# Reading a minibinder interface on a LytTR-type protein

The target is an HTH LytTR-type domain-containing protein from Lachnospiraceae.

Target sequence: MKINQFRDPGLEEDYMDVHYREYNDEIRRILALTESGNTLWGKREGVQSCLSPEEIYYFETVDRKCFACLKEEVYQVEFGIQSAVERFGPLGFVRISKSAAVNVYKVRQLTADMNMRMQLLLDNGEKVVLNRSYKNEFLQFIKERRMQK

Starting binder: HLTKKEKFLRIIIMVYIGDFNEEYKDKGEYVESAEVYEKDGIKYLKLFVKDLFTGKTAEITMDQNYNISSKGGVPVTEEYRKLAELSMKYIN

The site includes a target helix spanning Lys135 to Met147 and a neighbouring stretch from Val104 to Leu110. The binder lays its first helix across both, while its second helix reaches the edge. The binder is 92 residues long, so any higher residue number belongs to the target.

None of these binders was made or tested, and all structures and outcomes are predictions. Each mutant is built from the running best and compared with it, beginning with the starting binder.

## The first helix and its flanks

What do F8I and I11S do? In the binder's first helix, Phe8 sits among target Val104, Tyr105, Ile142, Arg145 and Arg146, while Ile11 rests against Val107, Leu110 and Phe138.

Prediction: The mutant is expected to bind far more weakly, with no reliable pose. Removing a ring and putting polar serine on a hydrophobic patch could both contribute.

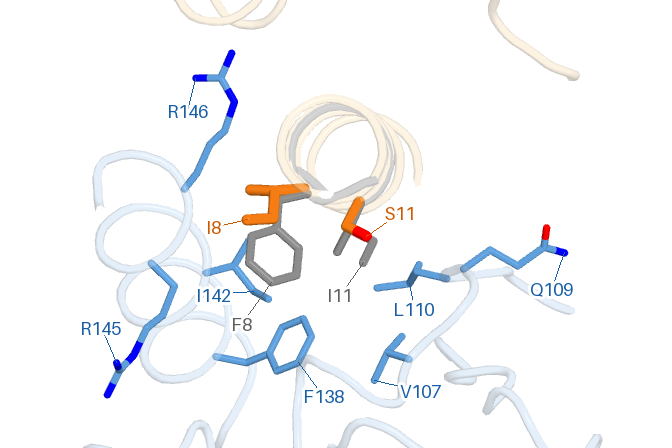
F8I and I11S overlaid on the earlier pose near target Leu110, Phe138 and Ile142, with old side chains gray, new ones orange and target residues blue. Only one of the repeated predictions is pictured each time, with dashes for its possible hydrogen bonds; the description keeps to bonds found in a majority of the models.

How about K5F with F8Y? Binder Lys5 only grazes target Arg146, and the ring of Phe8 lies against Val104 and Ile142.

Prediction: This pair comes out far behind, and its placement is uncertain. Tyrosine's hydroxyl may be hard to bury there, though K5F could also be responsible.

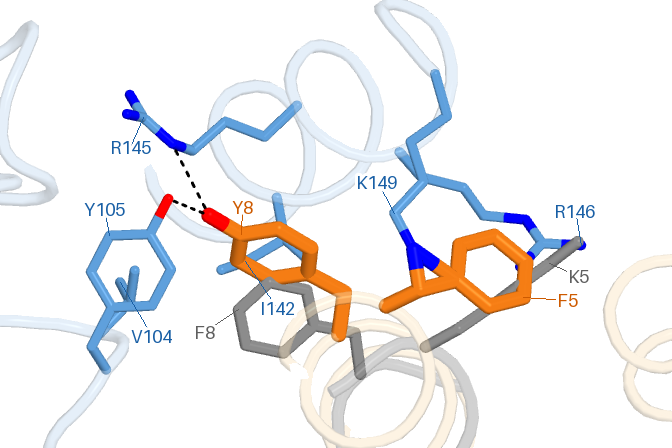
F8Y and K5F beside target Val104, Tyr105, Ile142 and Arg146.

What follows from L9Y and E22H? Binder Leu9 leans on target Arg146, and Glu22, farther along the helix, forms a salt bridge with Arg132.

Prediction: The modelled interface deteriorates sharply. Tyr9 hardly reaches Arg146, His22 touches Arg132 without a salt bridge, and binder Ile12 loses Lys143. The missing charge pair is one plausible cause.

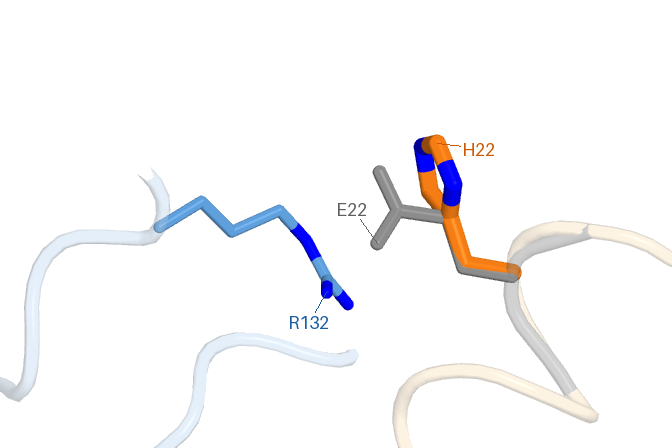
E22H next to target Arg132.

What if F8W is paired with K25Y? Binder Phe8 occupies the pocket around Ile142, and Lys25, late in the same helix, touches target Met116.

Prediction: Computed binding is much weaker, and no dependable pose emerges. Tryptophan may be too bulky for the pocket, but its effect is not isolated.

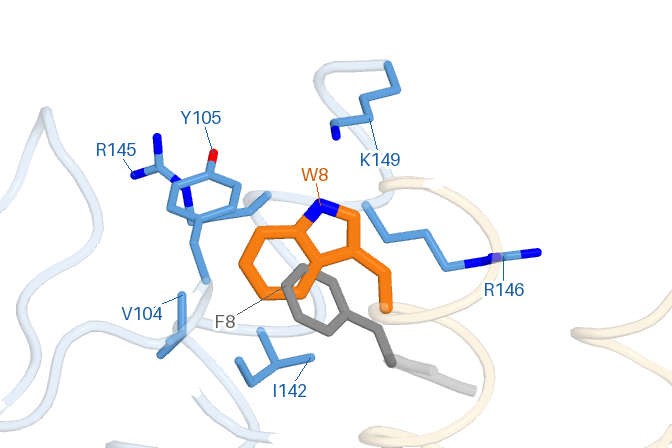
F8W among target Val104, Tyr105, Ile142 and Arg145.

How does L9Y fare alongside D19A? Leu9 contacts Arg146, while Asp19, also in the first helix, makes a salt bridge with target Lys135.

Prediction: The mutant falls far behind, without a settled binding position. Alanine cannot pair with lysine's charge, which may explain some of the loss.

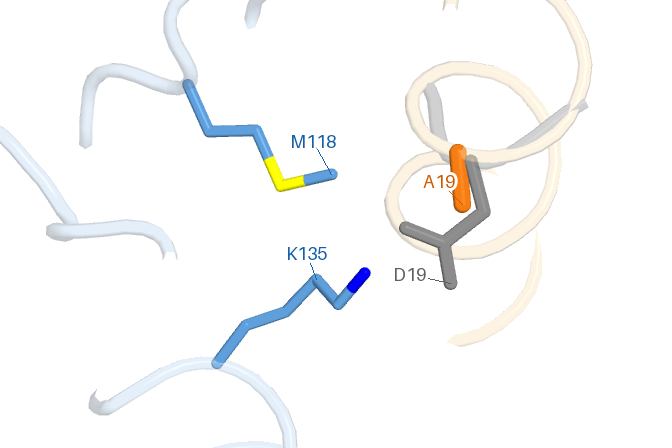
D19A overlaid on the earlier pose near target Met118 and Lys135.

What comes of K5V and Y30H? Lys5 brushes Arg146, and Tyr30, in the binder's first strand, lies against target Met116.

Prediction: The modelled interface is about as good as before, so the starting binder remains the running best. Val5 packs against Arg146, while His30 keeps no steady contact. Both changes may be minor, or they may cancel.

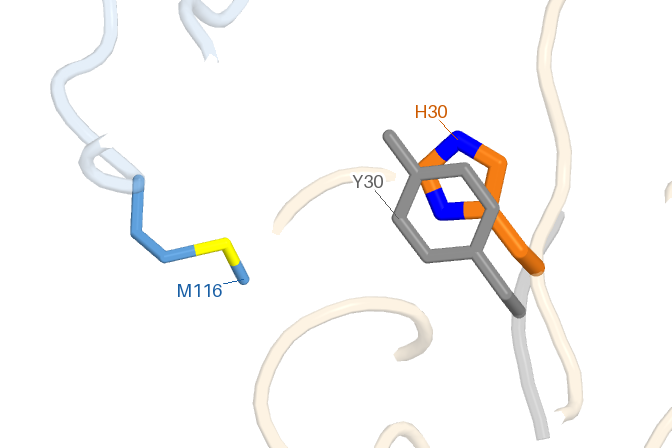
Y30H beside target Met116.

## Along the first helix's contact face

What happens with K7R and V15I? Binder Lys7 hydrogen-bonds to the backbone of target Val107, and Val15 touches Lys135 and Leu139.

Prediction: This mutant is predicted to bind more tightly and becomes the running best. Arg7 keeps the hydrogen bond and adds a salt bridge to Asp123. Ile15 extends its packing to Leu110, Met118 and Phe138. Arginine's broad charged tip can serve two partners, and isoleucine's extra carbon can fill hydrophobic space, so either may help.

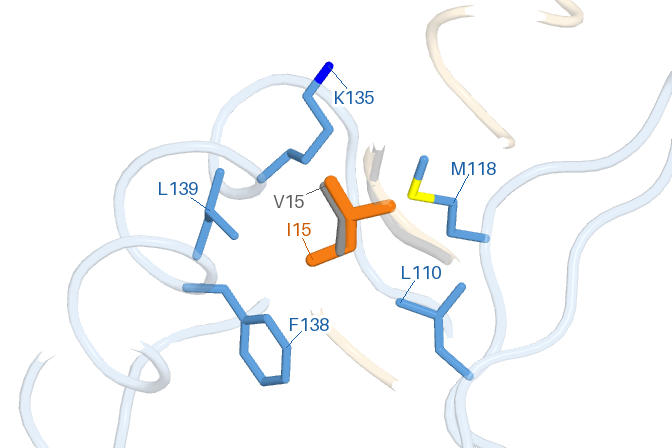
V15I among target Leu110, Met118, Lys135, Phe138 and Leu139.

And L9F with D19P? These replace the leucine lying on Arg146 and the aspartate paired with Lys135.

Prediction: Modelled binding weakens greatly, leaving no trustworthy pose. Proline removes the charge and lacks the backbone NH that a helix uses, making it a likely contributor.

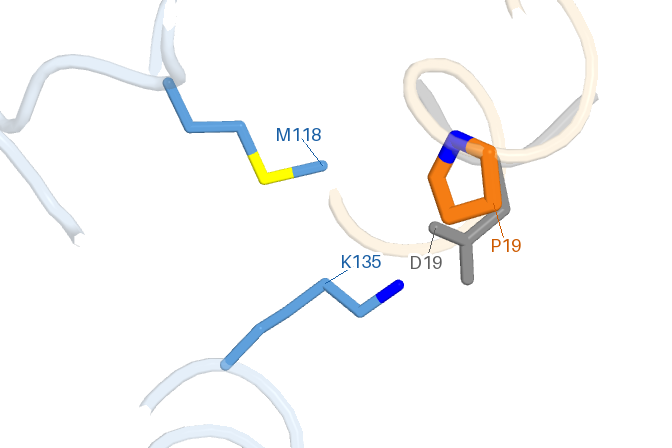
D19P overlaid on the earlier pose near target Met118 and Lys135.

What does I12A do alone? Binder Ile12 nestles against Leu139, Ile142 and Lys143 on the target helix.

Prediction: It lands far behind the running best. Ala12 only skims Leu139 and Ile142, and binder Tyr90 loses its hydrogen bond to Lys143. Contacts gained elsewhere apparently cannot make up for the lost hydrophobic packing.

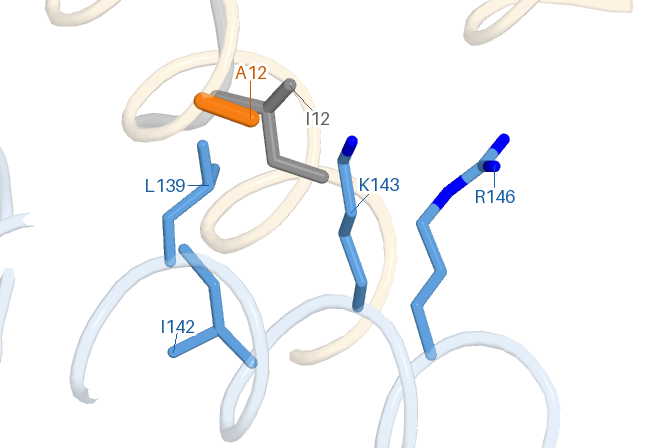
I12A facing target Leu139, Ile142, Lys143 and Arg146.

## Around target Arg146

What is the effect of K5Q with L9Y? Lys5 makes only glancing contact with target Arg146 and Gln148, and Leu9 rests on Arg146.

Prediction: The modelled interface improves, and both mutations carry forward. Gln5 hydrogen-bonds to Arg146 and the backbone of Arg145, and it packs against Arg146, as does Tyr9. A neutral amide probably suits this positive patch better than lysine. L9Y also appeared in two mutants that fell far behind, so its partners or background seem to matter, and its own contribution is unknown.

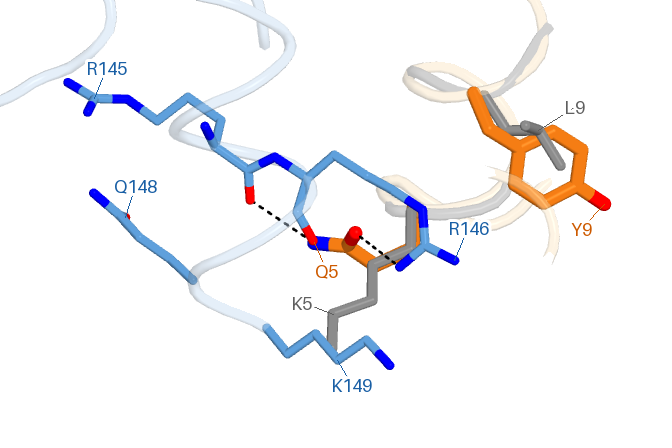
K5Q and L9Y near target Arg145, Arg146, Gln148 and Lys149.

Does Y90D change things? Tyr90, in the binder's second helix, touches target Lys143 and Met147 and makes a backbone hydrogen bond to Arg146.

Prediction: The two come out roughly level, and Tyr90 stays. Asp90 keeps the backbone bond and forms a salt bridge with Arg146, perhaps offsetting the lost packing.

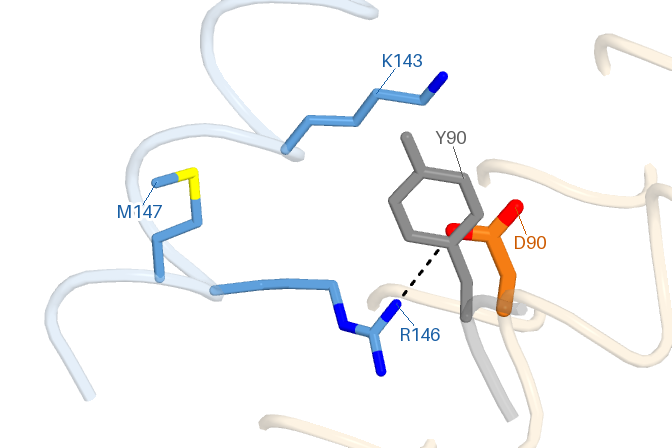
Y90D beside target Lys143, Arg146 and Met147.

What about I91Q next door? Binder Ile91 also hydrogen-bonds to Arg146 through its backbone.

Prediction: The mutant is expected to bind more weakly. Gln91 retains that bond and Tyr90 regains its bond to Lys143, while Gln5 trades its earlier hydrogen bonds for backbone-mediated ones with Arg146. These shifts do not clearly explain the loss.

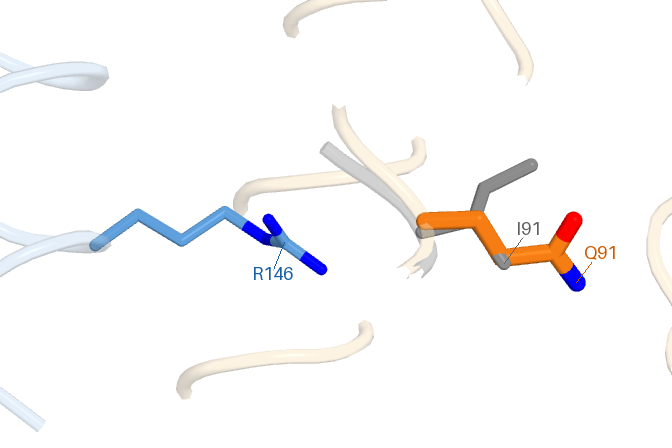
I91Q next to target Arg146.

## From target Tyr105 across to Lys135

How does K4I fare? Binder Lys4, near the start of the first helix, lies against target Tyr105.

Prediction: It comes out ahead and becomes the running best. Ile4 touches the same tyrosine, so the contacts alone give no reason. A branched hydrocarbon may suit the ring better than flexible, charged lysine.

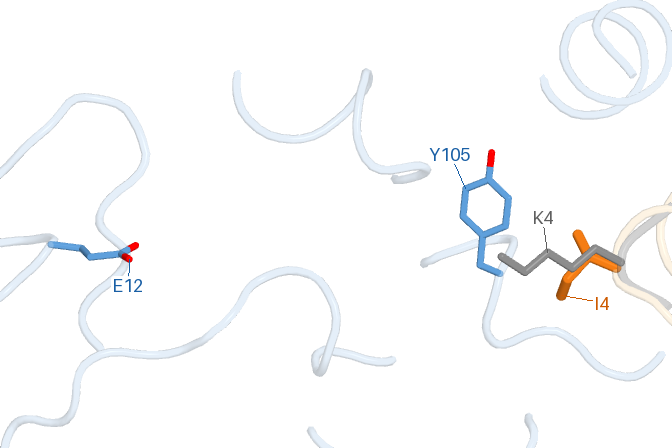
K4I with target Tyr105 and Glu12.

What do R7Y and F8W do together? Arg7 engages the Val107 backbone, Arg108 and Asp123, while Phe8 contacts Val104, Tyr105, Ile142 and Arg145.

Prediction: The modelled interface deteriorates badly. Tyr7 keeps only Arg108. Trp8 gains a hydrogen bond to the Val104 backbone but loses Ile142. Lost polar contacts and a poorer pocket fit probably both count.

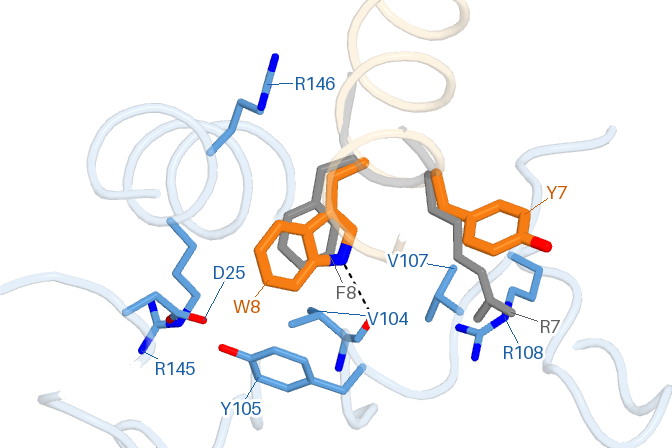
R7Y and F8W near target Val104, Tyr105, Val107, Arg108 and Arg145.

Where do I15L and D19N lead? Binder Ile15 meets Leu110, Lys135, Phe138 and Leu139, and Asp19 holds its salt bridge with Lys135.

Prediction: Computed binding is weaker, and neither mutation is kept. Leu15 has the same neighbours, Asn19 hydrogen-bonds to Lys135, and binder Glu22 picks up a salt bridge with that lysine. Losing the charge at position 19 may be the cost, although leucine's shape could matter too.

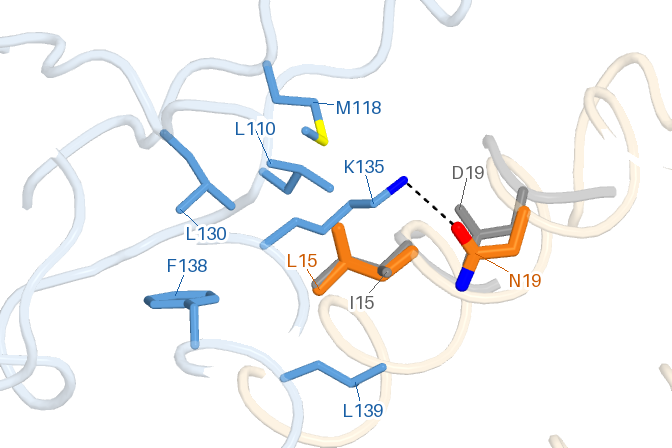
I15L and D19N among target Leu110, Lys135, Phe138 and Leu139.

## The whole interface

The overall best carries K4I, K5Q, K7R, L9Y and V15I, and is predicted to bind far more tightly than the start.

Final binder: HLTIQERFYRIIIMIYIGDFNEEYKDKGEYVESAEVYEKDGIKYLKLFVKDLFTGKTAEITMDQNYNISSKGGVPVTEEYRKLAELSMKYIN

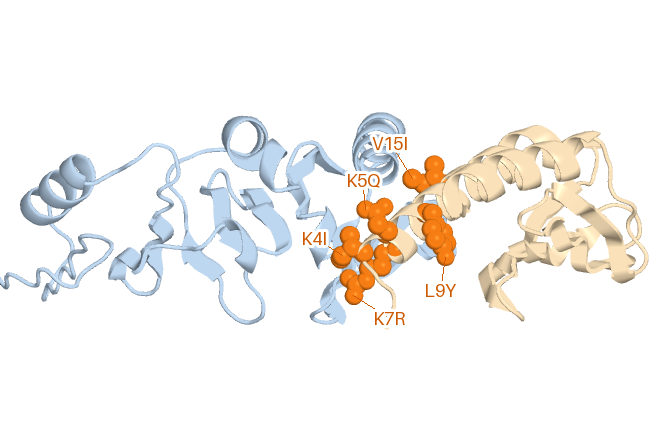
The final complex, with the target pale blue, the binder pale orange and the side chains that differ from the start as orange spheres.

The predictions favor a hydrophobic stripe on the binder's first helix: Phe8 in the pocket by Ile142, with isoleucines at 4, 11, 12 and 15. Single mutations support Ile4 and Ile12, while the evidence for the others comes from pairs.

Around that stripe, they favor matched polar partners: Arg7 for Val107's backbone and Asp123, Gln5 for Arg146, and Asp19 for Lys135. Tyr9 fits alongside Gln5, position 90 accepts tyrosine or aspartate, and position 91 prefers isoleucine to glutamine.

They argue against shrinking Ile12. They also suggest caution in replacing Phe8, making position 11 polar, or removing the acids at 19 and 22, since every paired mutant that did so came out behind.